An arginine, long, flexible and positively charged, projects from one of the helices of the target, an HTH merR-type domain-containing protein from Actinomycetes.

The target sequence was: MDANYFDLSDDTPVYVISVAAQLSGLHPQTLRQYDRLGLVCPGRTAGRGRLYSTRDIIQLREVQRLSQEEGINLAGIKRILELENEALRLREEVHRLRAEMQMVRALIRYELPPGA

The starting binder was this antibody Fv: VH: EVQLQESGPSLVKPSQTLSLTCSVTGDSSTRGLWSWIRKFPGNKLEYMGYIVYDGHTYYHPSLKSRISITRDTSKNQHYLQLSSVTTEDTATYYCANALLEYWGEGTLVTVSA VL: DIVLTQSPATLSVTPGDSVSLSCRASQSVENSLHWYQQKSHESPRLLIKYASQSMSGIPSRFSGSGSGTDFTLSINSVETEDFGMYFCQQSESLPLTFGGGTKLEIK

Backbone model:
């Protein structure tokens, strides 16, 4: 079964750097560089070793795509990732607000005559 | 606390397929990476490969044509198959978690005519 | 493949001695070097991760040091339960690789 790598709630760190590099198609040196530049920052164990999550793998792939396929410099990529995270957060808020409005509409309907 | 246990036949004839099961208990996480490692006579350890919870696999290049790692999430088990075995595949086989922190007890598999 | 070379192959000591075990990598593994103990008829036990960081429950007499290509596991005042095999393992590059081991035995 092919699992969806876009599970952004999966931030459990389970991948050592070599595995994360394999899953992202990058070199371990590149992963360390992206950490130092603040582009993709993995978790640390109590022992301070880098451990990557599925969420981190997804982010690494996006950095790769923006750099290699669209030719964007790393500063631009960092800004794009910030804006994408903000857009995702705003979409979740819109979804939440729409659910609240449906609840309010249901309450108004109970208080109005049929056909209102 | 994760507990792992290997099981399967201890004797396999040359050219047959070695099949082992790793049973995982004590950790409710269905997300992770599970590894197979073997230890040859003479204390040489070889990392064989892994399976990720989403089905992705990695195999040691020297084994790639003969190895298959699969899983059954409903049974909390994962499986190793190694085809076309020779006496050089005689080893103690271990399963382990993603960080190689928790290892099974190991099972000796002898390949002999 | 990154080759890990451990020395010495065998280390014969008396309980109470302090010893150092060496692991050398064929290329830099940064700090992604880990140490295991394996006693007779047991599975490997992770002692030290990321060169120097002791696992919970590991006696303080075990310590690790090094980075890049040269790593050391130190055992201060060896105890009788410490005899067995010691392996280093790197996680910087796939395939993950282990050293050939150092056997710590009673003199």
């Amino acid at each position: 079964m092919d699992a969806n790598y876009f599970d952004l709630s999966d931030d459990t760190p389970v991948y050592v750097i070599s595995v994360a590099a394999q899953l992202s198609g990058l070199h371990p040196q590149t992963l360390r560089q992206y950490d130092r530049l603040g582009l993709v920052c993995p978790g640390r164990t109590a022992g301070r070793g880098r451990l990557y999550s599925t969420r981190d793998i997804i982010q690494l792939r996006e950095v790769q795509r923006l750099s290699q396929e669209e030719g964007i410099n790393l500063a631009g990529i960092k800004r794009i990732l910030e804006l994408e995270n903000e857009a995702l957060r705003l979409r979740e808020e819109v979804h939440r607000l729409r659910a609240e409005m449906q609840m309010v509409r249901a309450l108004i309907r109970y208080e109005l005559p049929p056909g209102a | 606390e994760v507990q792992l246990q290997e099981s399967g036949p201890s004797l396999v004839k040359p050219s047959q397929t070695l099949s082992l099961t790793c049973s995982v208990t004590g950790d409710s996480s269905t997300r992770g990476l599970w590894s197979w490692i073997r230890k040859f006579p003479g204390n040489k350890l070889e990392y064989m490969g892994y399976i990720v919870y989403d089905g992705h696999t990695y195999y040691h290049p020297s084994l790639k044509s003969r190895i298959s790692i699969t899983r059954d999430t409903s049974k909390n088990q994962h499986y190793l198959q190694l085809s076309s075995v020779t006496t050089e595949d005689t080893a103690t086989y271990y399963c382990a978690n993603a960080l190689l922190e928790y290892w099974g007890e190991g099972t000796l598999v002898t390949v002999s005519a | 493949d990154i080759v890990l070379t451990q020395s010495p192959a065998t280390l014969s000591v008396t309980p109470g001695d302090s010893v150092s075990l060496s692991c050398r990598a064929s290329q830099s593994v940064e700090n992604s070097l880990h140490w295991y103990q394996q006693k007779s008829h047991e599975s490997p036990r992770l002692l030290i991760k990321y060169a120097s960081q002791s696992m919970s429950g590991i006696p303080s007499r075990f310590s690790g040091s090094g980075s890049g290509t040269d790593f050391t596991l130190s055992i201060n005042s060896v105890e009788t339960e410490d005899f067995g095999m010691y392996f280093c393992q790197q996680s910087e590059s796939l395939p993950l690789t282990f050293g050939g081991g150092t056997k710590l035995e009673i003199k």

All structures and outcomes here were computed rather than measured, so statements about binding are predictions based on how a model rated each interface. Binder residues carry H: for the heavy chain or L: for the light chain, and target residues have no prefix. Numbering runs sequentially along each chain. Every round mutated the working design, meaning the best binder so far.

In round 1, H:Asp54→Leu + L:Ser32→Trp + L:Tyr50→Glu was predicted to impair binding. The mutations removed a negative charge from CDR-H2, added one to CDR-L2 and put a bulky ring in CDR-L1. Neither this variant nor the starting binder could be placed reliably on the target, so no contacts explained the difference. The starting binder remained the working design.

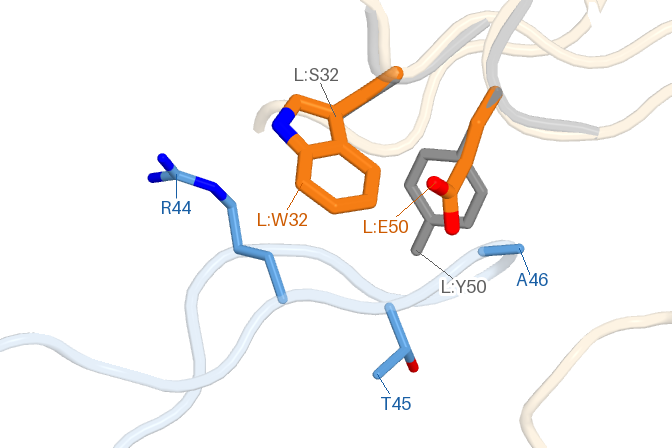
L:Tyr50→Glu and L:Ser32→Trp near Arg44, Thr45 and Ala46, with the old binder laid onto the new pose, old side chains in gray, new ones in orange and target residues in blue. Only one of the repeated predictions is pictured each time, with dashes for its possible hydrogen bonds; the text counts only contacts that most of the models share.

Round 2 tried H:His56→Glu + L:Ser32→His + L:Ser93→Tyr, and predicted affinity was lower. The binder's position was still too uncertain to support a structural explanation, and the mutations were dropped.

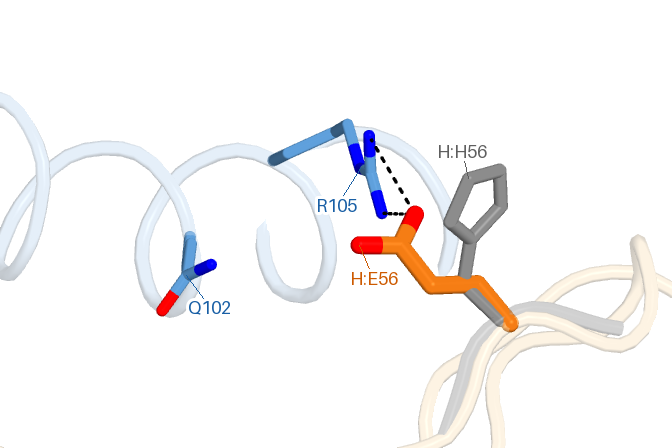
H:His56→Glu near Gln102 and Arg105, with the old binder laid onto the new pose.

L:Ser91→Asp + L:Ser93→Tyr, in round 3, was predicted to improve binding greatly. A credible pose appeared, with both CDR-L3 residues at the interface. L:Asp91 lay against Val16 and made a backbone hydrogen bond to Ser18, while L:Tyr93 rested on Pro28. Aromatic rings often sit well against proline, which may have helped settle the loop. The tyrosine had also been present in round 2, so it did not guarantee a gain, and neither mutation was tested alone. Both entered the working design.

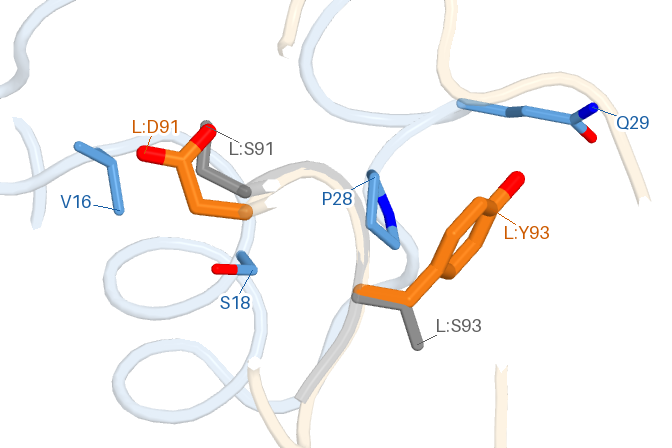
L:Ser91→Asp and L:Ser93→Tyr with Val16, Ser18, Pro28 and Gln29.

Round 4 introduced H:Gly32→Asn + H:Tyr53→Ser + L:Gln53→Glu, which was predicted to be very harmful. Beforehand, H:Gly32 had only grazed Tyr15, H:Tyr53 had brushed Phe6, Tyr15 and Thr54, and L:Gln53 had leaned on Ala46. Afterwards there was no dependable pose. Losing the tyrosine ring may have mattered, but such light contacts did little to explain so large a drop. The set was discarded.

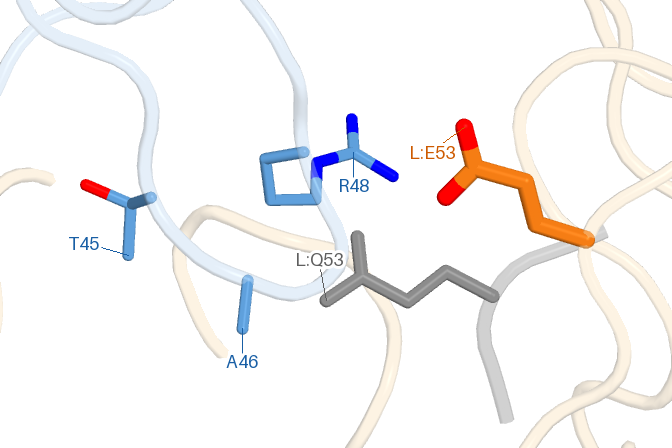
L:Gln53→Glu beside Thr45, Ala46 and Arg48.

With H:Arg31→Ser + L:Asn31→Asp + L:Gln53→Glu in round 5, predicted affinity was higher. H:Arg31 gave up a salt bridge with Asp10, and the serine merely skimmed Tyr5 and Leu8, although H:Val24, H:Ser28 and H:Trp34 now met Tyr5. L:Asp31 formed a salt bridge with Arg32 in place of the asparagine's hydrogen bond to the Arg48 backbone. L:Glu53 replaced the glutamine's contact with Ala46 by hydrogen bonds to Thr45 and the Gly47 backbone.

Acidic side chains plausibly suited this arginine-rich face of the target. Still, the same glutamate had been part of round 4, a reminder that the outcome of a set says little about any one member. All three mutations were carried forward.

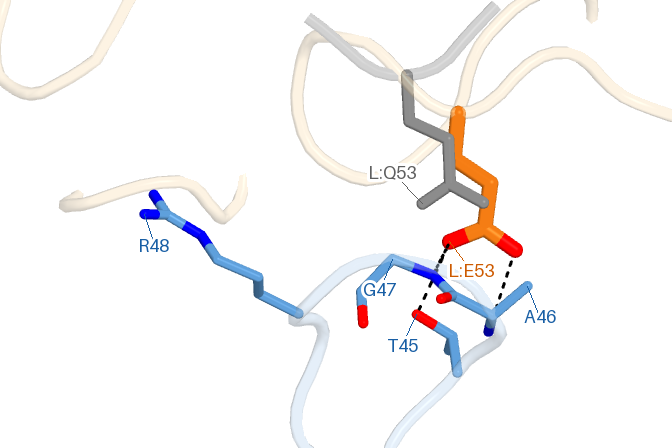
L:Gln53→Glu with Thr45, Ala46, Gly47 and Arg48.

In round 6, L:Glu53→Gly + L:Leu94→His was predicted to be harmful. Glycine lost the hydrogen bonds to Thr45 and Gly47 and scarcely reached Ala46. The histidine kept the leucine's contacts with Ser18 and Gln22 and added Val19, while H:Val24 and H:Trp34 came away from Tyr5. The losses probably outweighed the added contact, and the working design stayed as it was.

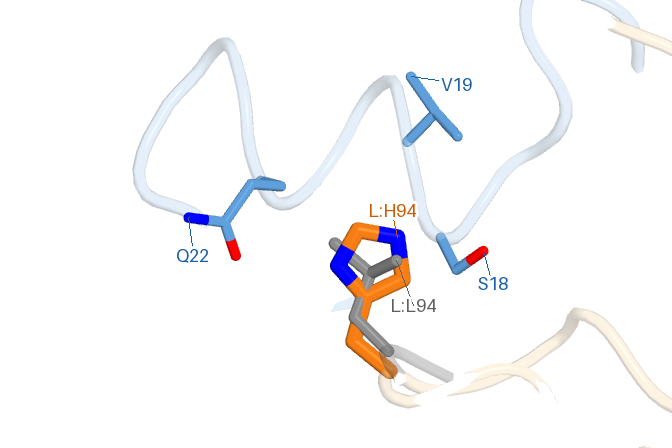
L:Leu94→His beside Ser18, Val19 and Gln22.

Round 7 paired L:Tyr50→Leu + L:Glu92→Leu, and predicted affinity was much lower. L:Tyr50 had lain against Thr45 and Gly49 and hydrogen-bonded to the Arg50 backbone, and L:Glu92 had held a salt bridge with Arg32. A leucine side chain can make neither polar interaction, which may be why the variant had no convincing placement. It was not kept.

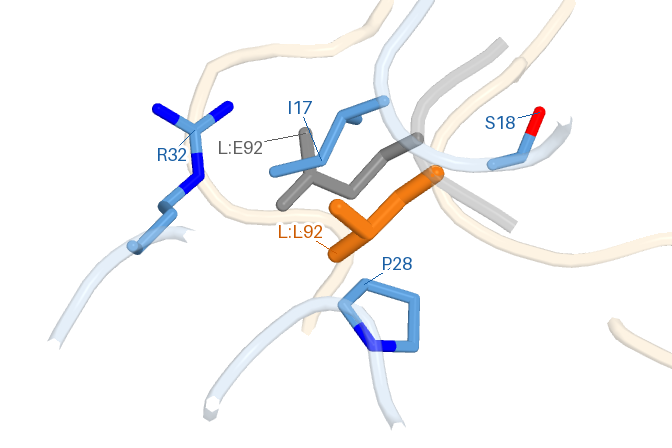
L:Glu92→Leu with Ile17, Ser18, Pro28 and Arg32.

H:Ser29→Tyr + H:Trp34→Val + L:Asp91→Tyr, in round 8, was predicted to impair binding severely. H:Ser29 had been in faint contact with Leu8, H:Trp34 had rested on Tyr5, and L:Asp91 had sat against Val16 with its backbone bond to Ser18. A tyrosine at L:91 might have crowded that close approach, but the variant gave no trustworthy pose in which to check. The working design was unchanged.

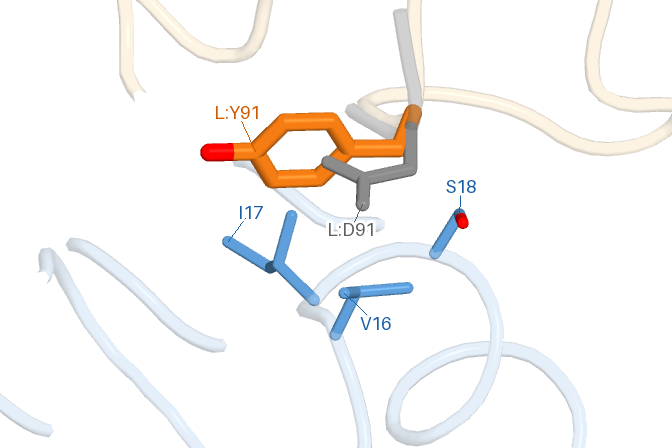
L:Asp91→Tyr near Val16, Ile17 and Ser18.

Round 9 tested H:Trp34→Ile + L:Glu92→Asn + L:Tyr93→Leu, giving far lower predicted affinity. The salt bridge from L:92 to Arg32 became a hydrogen bond, and the leucine at L:93 reached Pro28 but not His27, where the tyrosine had covered both. The isoleucine lost the tryptophan's contact with Tyr5. H:Val24 and H:Ser28 also left Tyr5, and H:Tyr53 left Phe6. Weaker charge pairing and reduced aromatic surface could both have contributed, and the set was rejected.

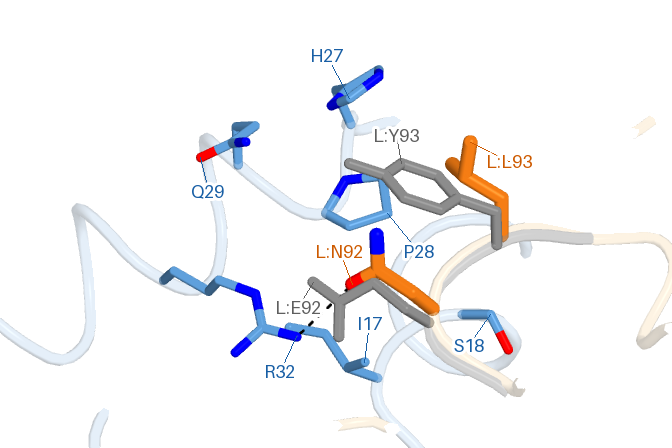
L:Glu92→Asn and L:Tyr93→Leu with Ile17, Ser18, His27, Pro28, Gln29 and Arg32.

In round 10, H:Gly32→Asn + H:Ala98→Leu + L:Ser32→Asn was predicted to be helpful. In CDR-H3, H:Ala98 had hardly reached Val14, whereas the longer leucine nestled against Tyr15 and Val19. H:Asn32 made no persistent contact where the glycine had brushed Leu8, Val14 and Tyr15, and L:Asn32 preserved the serine's hydrogen bond to Arg32. Elsewhere, H:Leu33 exchanged Val19 for Val14, L:Glu92 gained a hydrogen bond to Gln29, and H:Val24 and H:Ser28 parted from Tyr5.

Better coverage of the hydrophobic patch at Tyr15 and Val19 was a reasonable explanation, though the leucine was never tested by itself. All three mutations joined the working design.

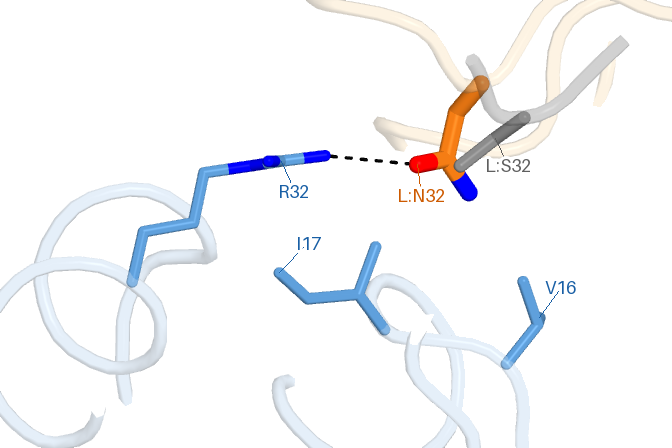
L:Ser32→Asn beside Val16, Ile17 and Arg32.

Round 11 brought H:Leu98→Val + L:Glu30→Met + L:Leu94→Phe, predicted to be strongly harmful. The shorter valine lost Tyr15 and only grazed Val19. Methionine still lay along Arg32 but lacked the glutamate's hydrogen bond to Gln29, and L:Glu92 lost its own bond to Gln29. Phenylalanine retained Gln22 but not Ser18. A new bond between the backbones of L:Asp91 and Ser18 apparently could not compensate, and the variant was set aside.

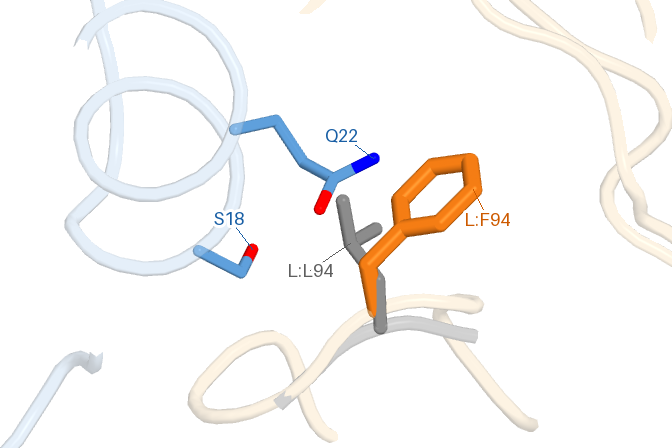
L:Leu94→Phe with Ser18 and Gln22.

For H:Tyr50→Asp + H:Tyr53→Arg + H:Leu98→Phe in round 12, predicted affinity was sharply lower. H:Tyr50 had pressed against Val19 and hydrogen-bonded to Gln22, H:Tyr53 had rested on Thr54, and H:Leu98 had covered Tyr15 and Val19. The variant could not be positioned with confidence. Charged groups are costly to bury against a largely nonpolar surface, which offered one possible reason. None of the mutations was retained.

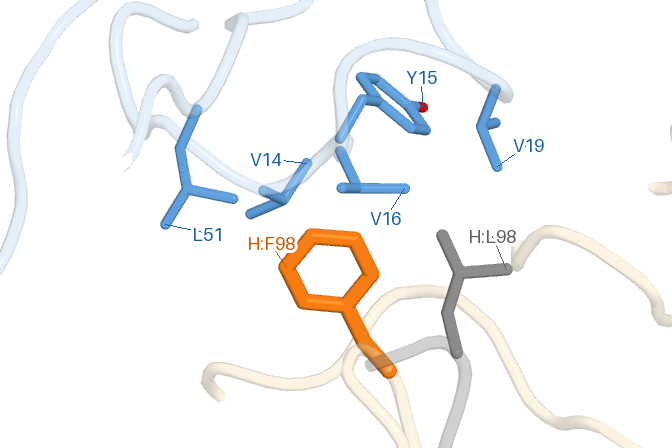
H:Leu98→Phe among Val14, Tyr15, Val16, Val19 and Leu51, with the variant laid onto the earlier design's pose.

Round 13 combined L:Tyr50→Leu + L:Ser52→Gln + L:Leu96→Val and was predicted to impair binding. The pose shifted, with the leucine at L:50 meeting Arg48 where the tyrosine had met Gly49. Neither residue at L:52 held a lasting contact, and the valine at L:96 lost a faint touch on Ser18. The hydrogen bonds from L:Asn32 to Arg32 and from L:Glu92 to Gln29 also disappeared, suggesting that part of the cost fell on residues that had not been mutated. The working design stood.

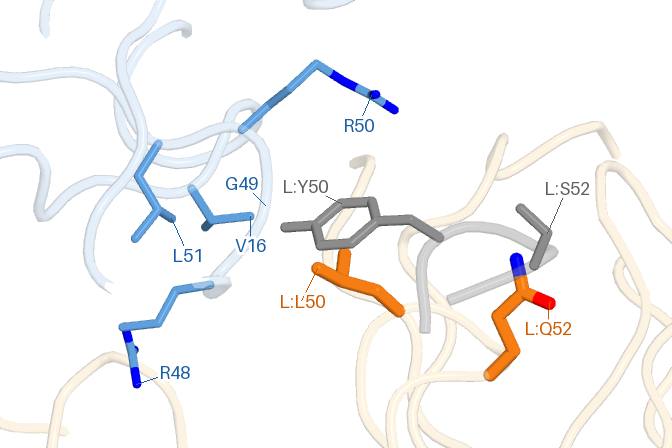
L:Tyr50→Leu and L:Ser52→Gln with Val16, Arg48, Gly49, Arg50 and Leu51.

H:Tyr50→Leu + H:Thr57→Gln + H:Leu98→Phe, in round 14, was predicted to be very harmful. The leucine at H:50 lost the hydrogen bond to Gln22 and most of the contact with Val19. The glutamine lost the threonine's slight contact with Gln22, and H:His56 separated from Leu23. Meanwhile, phenylalanine added Val16 to Tyr15 and Val19, and L:Leu94 gained Val19. Those extra contacts seemingly counted for less than what was lost around CDR-H2, although a poor fit of the larger ring could not be excluded. The set was dropped.

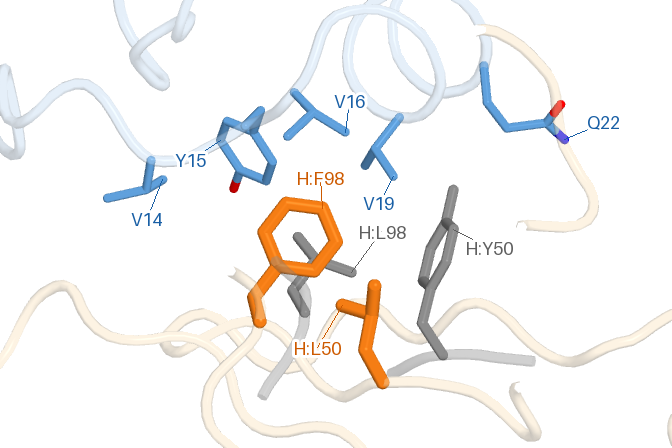
H:Leu98→Phe and H:Tyr50→Leu with Val14, Tyr15, Val16, Val19 and Gln22.

In round 15, L:Asn32→Tyr + L:Leu96→Val gave much lower predicted affinity. The tyrosine lay against Val16, Ile17 and Arg50 instead of hydrogen-bonding to Arg32, and its neighbours rearranged. L:Asp31 moved its salt bridge from Arg32 to Arg50, L:Glu30 formed one with Arg32, and L:Glu92 lost its bond to Gln29. The valine again fell short of Ser18. With so many contacts gained, the size of the drop was not readily explained, though the ring may have disturbed a better polar arrangement. Neither mutation was kept.

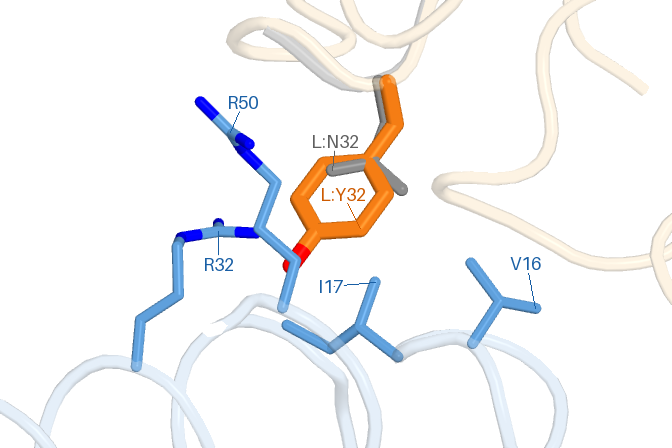
L:Asn32→Tyr near Val16, Ile17, Arg32 and Arg50.

Round 16 tried L:Asn32→Phe + L:Tyr93→Arg + L:Leu94→Pro, which was predicted to impair binding greatly. The old residues had supplied, respectively, a hydrogen bond to Arg32, cover for His27 and Pro28, and contact with Ser18 and Gln22. No reliable pose remained. Phenylalanine cannot make that hydrogen bond, arginine may have been repelled by Arg32, and proline may have distorted CDR-L3, but these effects could not be separated. The variant was discarded.

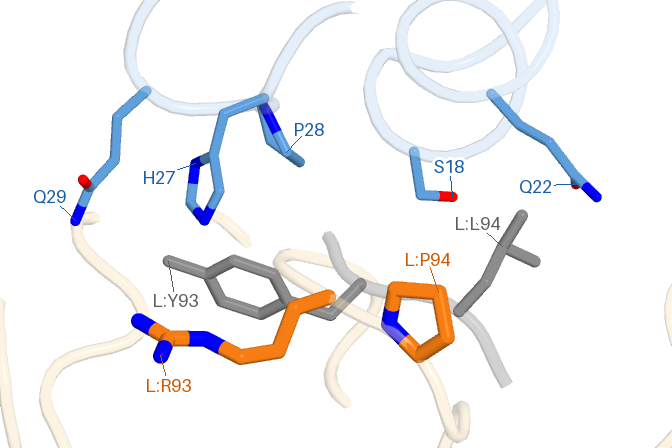
L:Tyr93→Arg and L:Leu94→Pro with Ser18, Gln22, His27, Pro28 and Gln29.

The best design overall was the one from round 10, carrying H:Arg31→Ser + H:Gly32→Asn + H:Ala98→Leu + L:Asn31→Asp + L:Ser32→Asn + L:Gln53→Glu + L:Ser91→Asp + L:Ser93→Tyr. Its predicted affinity was far higher than that of the starting binder, although its interface was modelled with only moderate confidence.

Its sequence was: VH: EVQLQESGPSLVKPSQTLSLTCSVTGDSSTSNLWSWIRKFPGNKLEYMGYIVYDGHTYYHPSLKSRISITRDTSKNQHYLQLSSVTTEDTATYYCANLLLEYWGEGTLVTVSA VL: DIVLTQSPATLSVTPGDSVSLSCRASQSVEDNLHWYQQKSHESPRLLIKYASESMSGIPSRFSGSGSGTDFTLSINSVETEDFGMYFCQQDEYLPLTFGGGTKLEIK

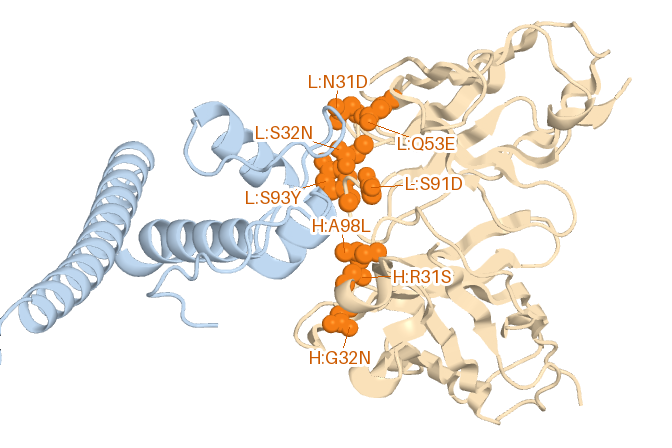
The whole final complex, with the target in pale blue, the binder in pale orange and side chains that differ from the start as orange spheres.

Against this target, the predictions favored an acidic, polar cluster around Arg32 and Gln29. L:Asp31 and L:Glu92 supplied salt bridges to the arginine, L:Asn32 hydrogen-bonded to it, and L:Glu30 and L:Glu92 bonded to the glutamine. Alongside, they favored a compact L:Asp91 at Val16 and Ser18, an aromatic L:Tyr93 over His27 and Pro28, and an aliphatic L:Leu94 at Ser18 and Gln22. L:Tyr50 and the hydrogen-bonding L:Glu53 met the loop from Gly47 to Gly49.

On the heavy chain, they favored nonpolar cover for Val14, Tyr15 and Val19 from H:Leu33, H:Val52 and a medium-sized H:Leu98. H:Tyr50 offered both a ring for Val19 and a hydrogen bond to Gln22, with H:Tyr53 on Thr54 and H:His56 on Leu23.

The predictions disfavored sets that neutralized L:Glu30, L:Glu53 or L:Glu92, put rings at L:32 or L:91, replaced the interface tyrosines or L:Leu94, or exchanged H:Leu98 for valine or phenylalanine. Because every mutation came with others, these preferences are firmer for the combinations than for any single position.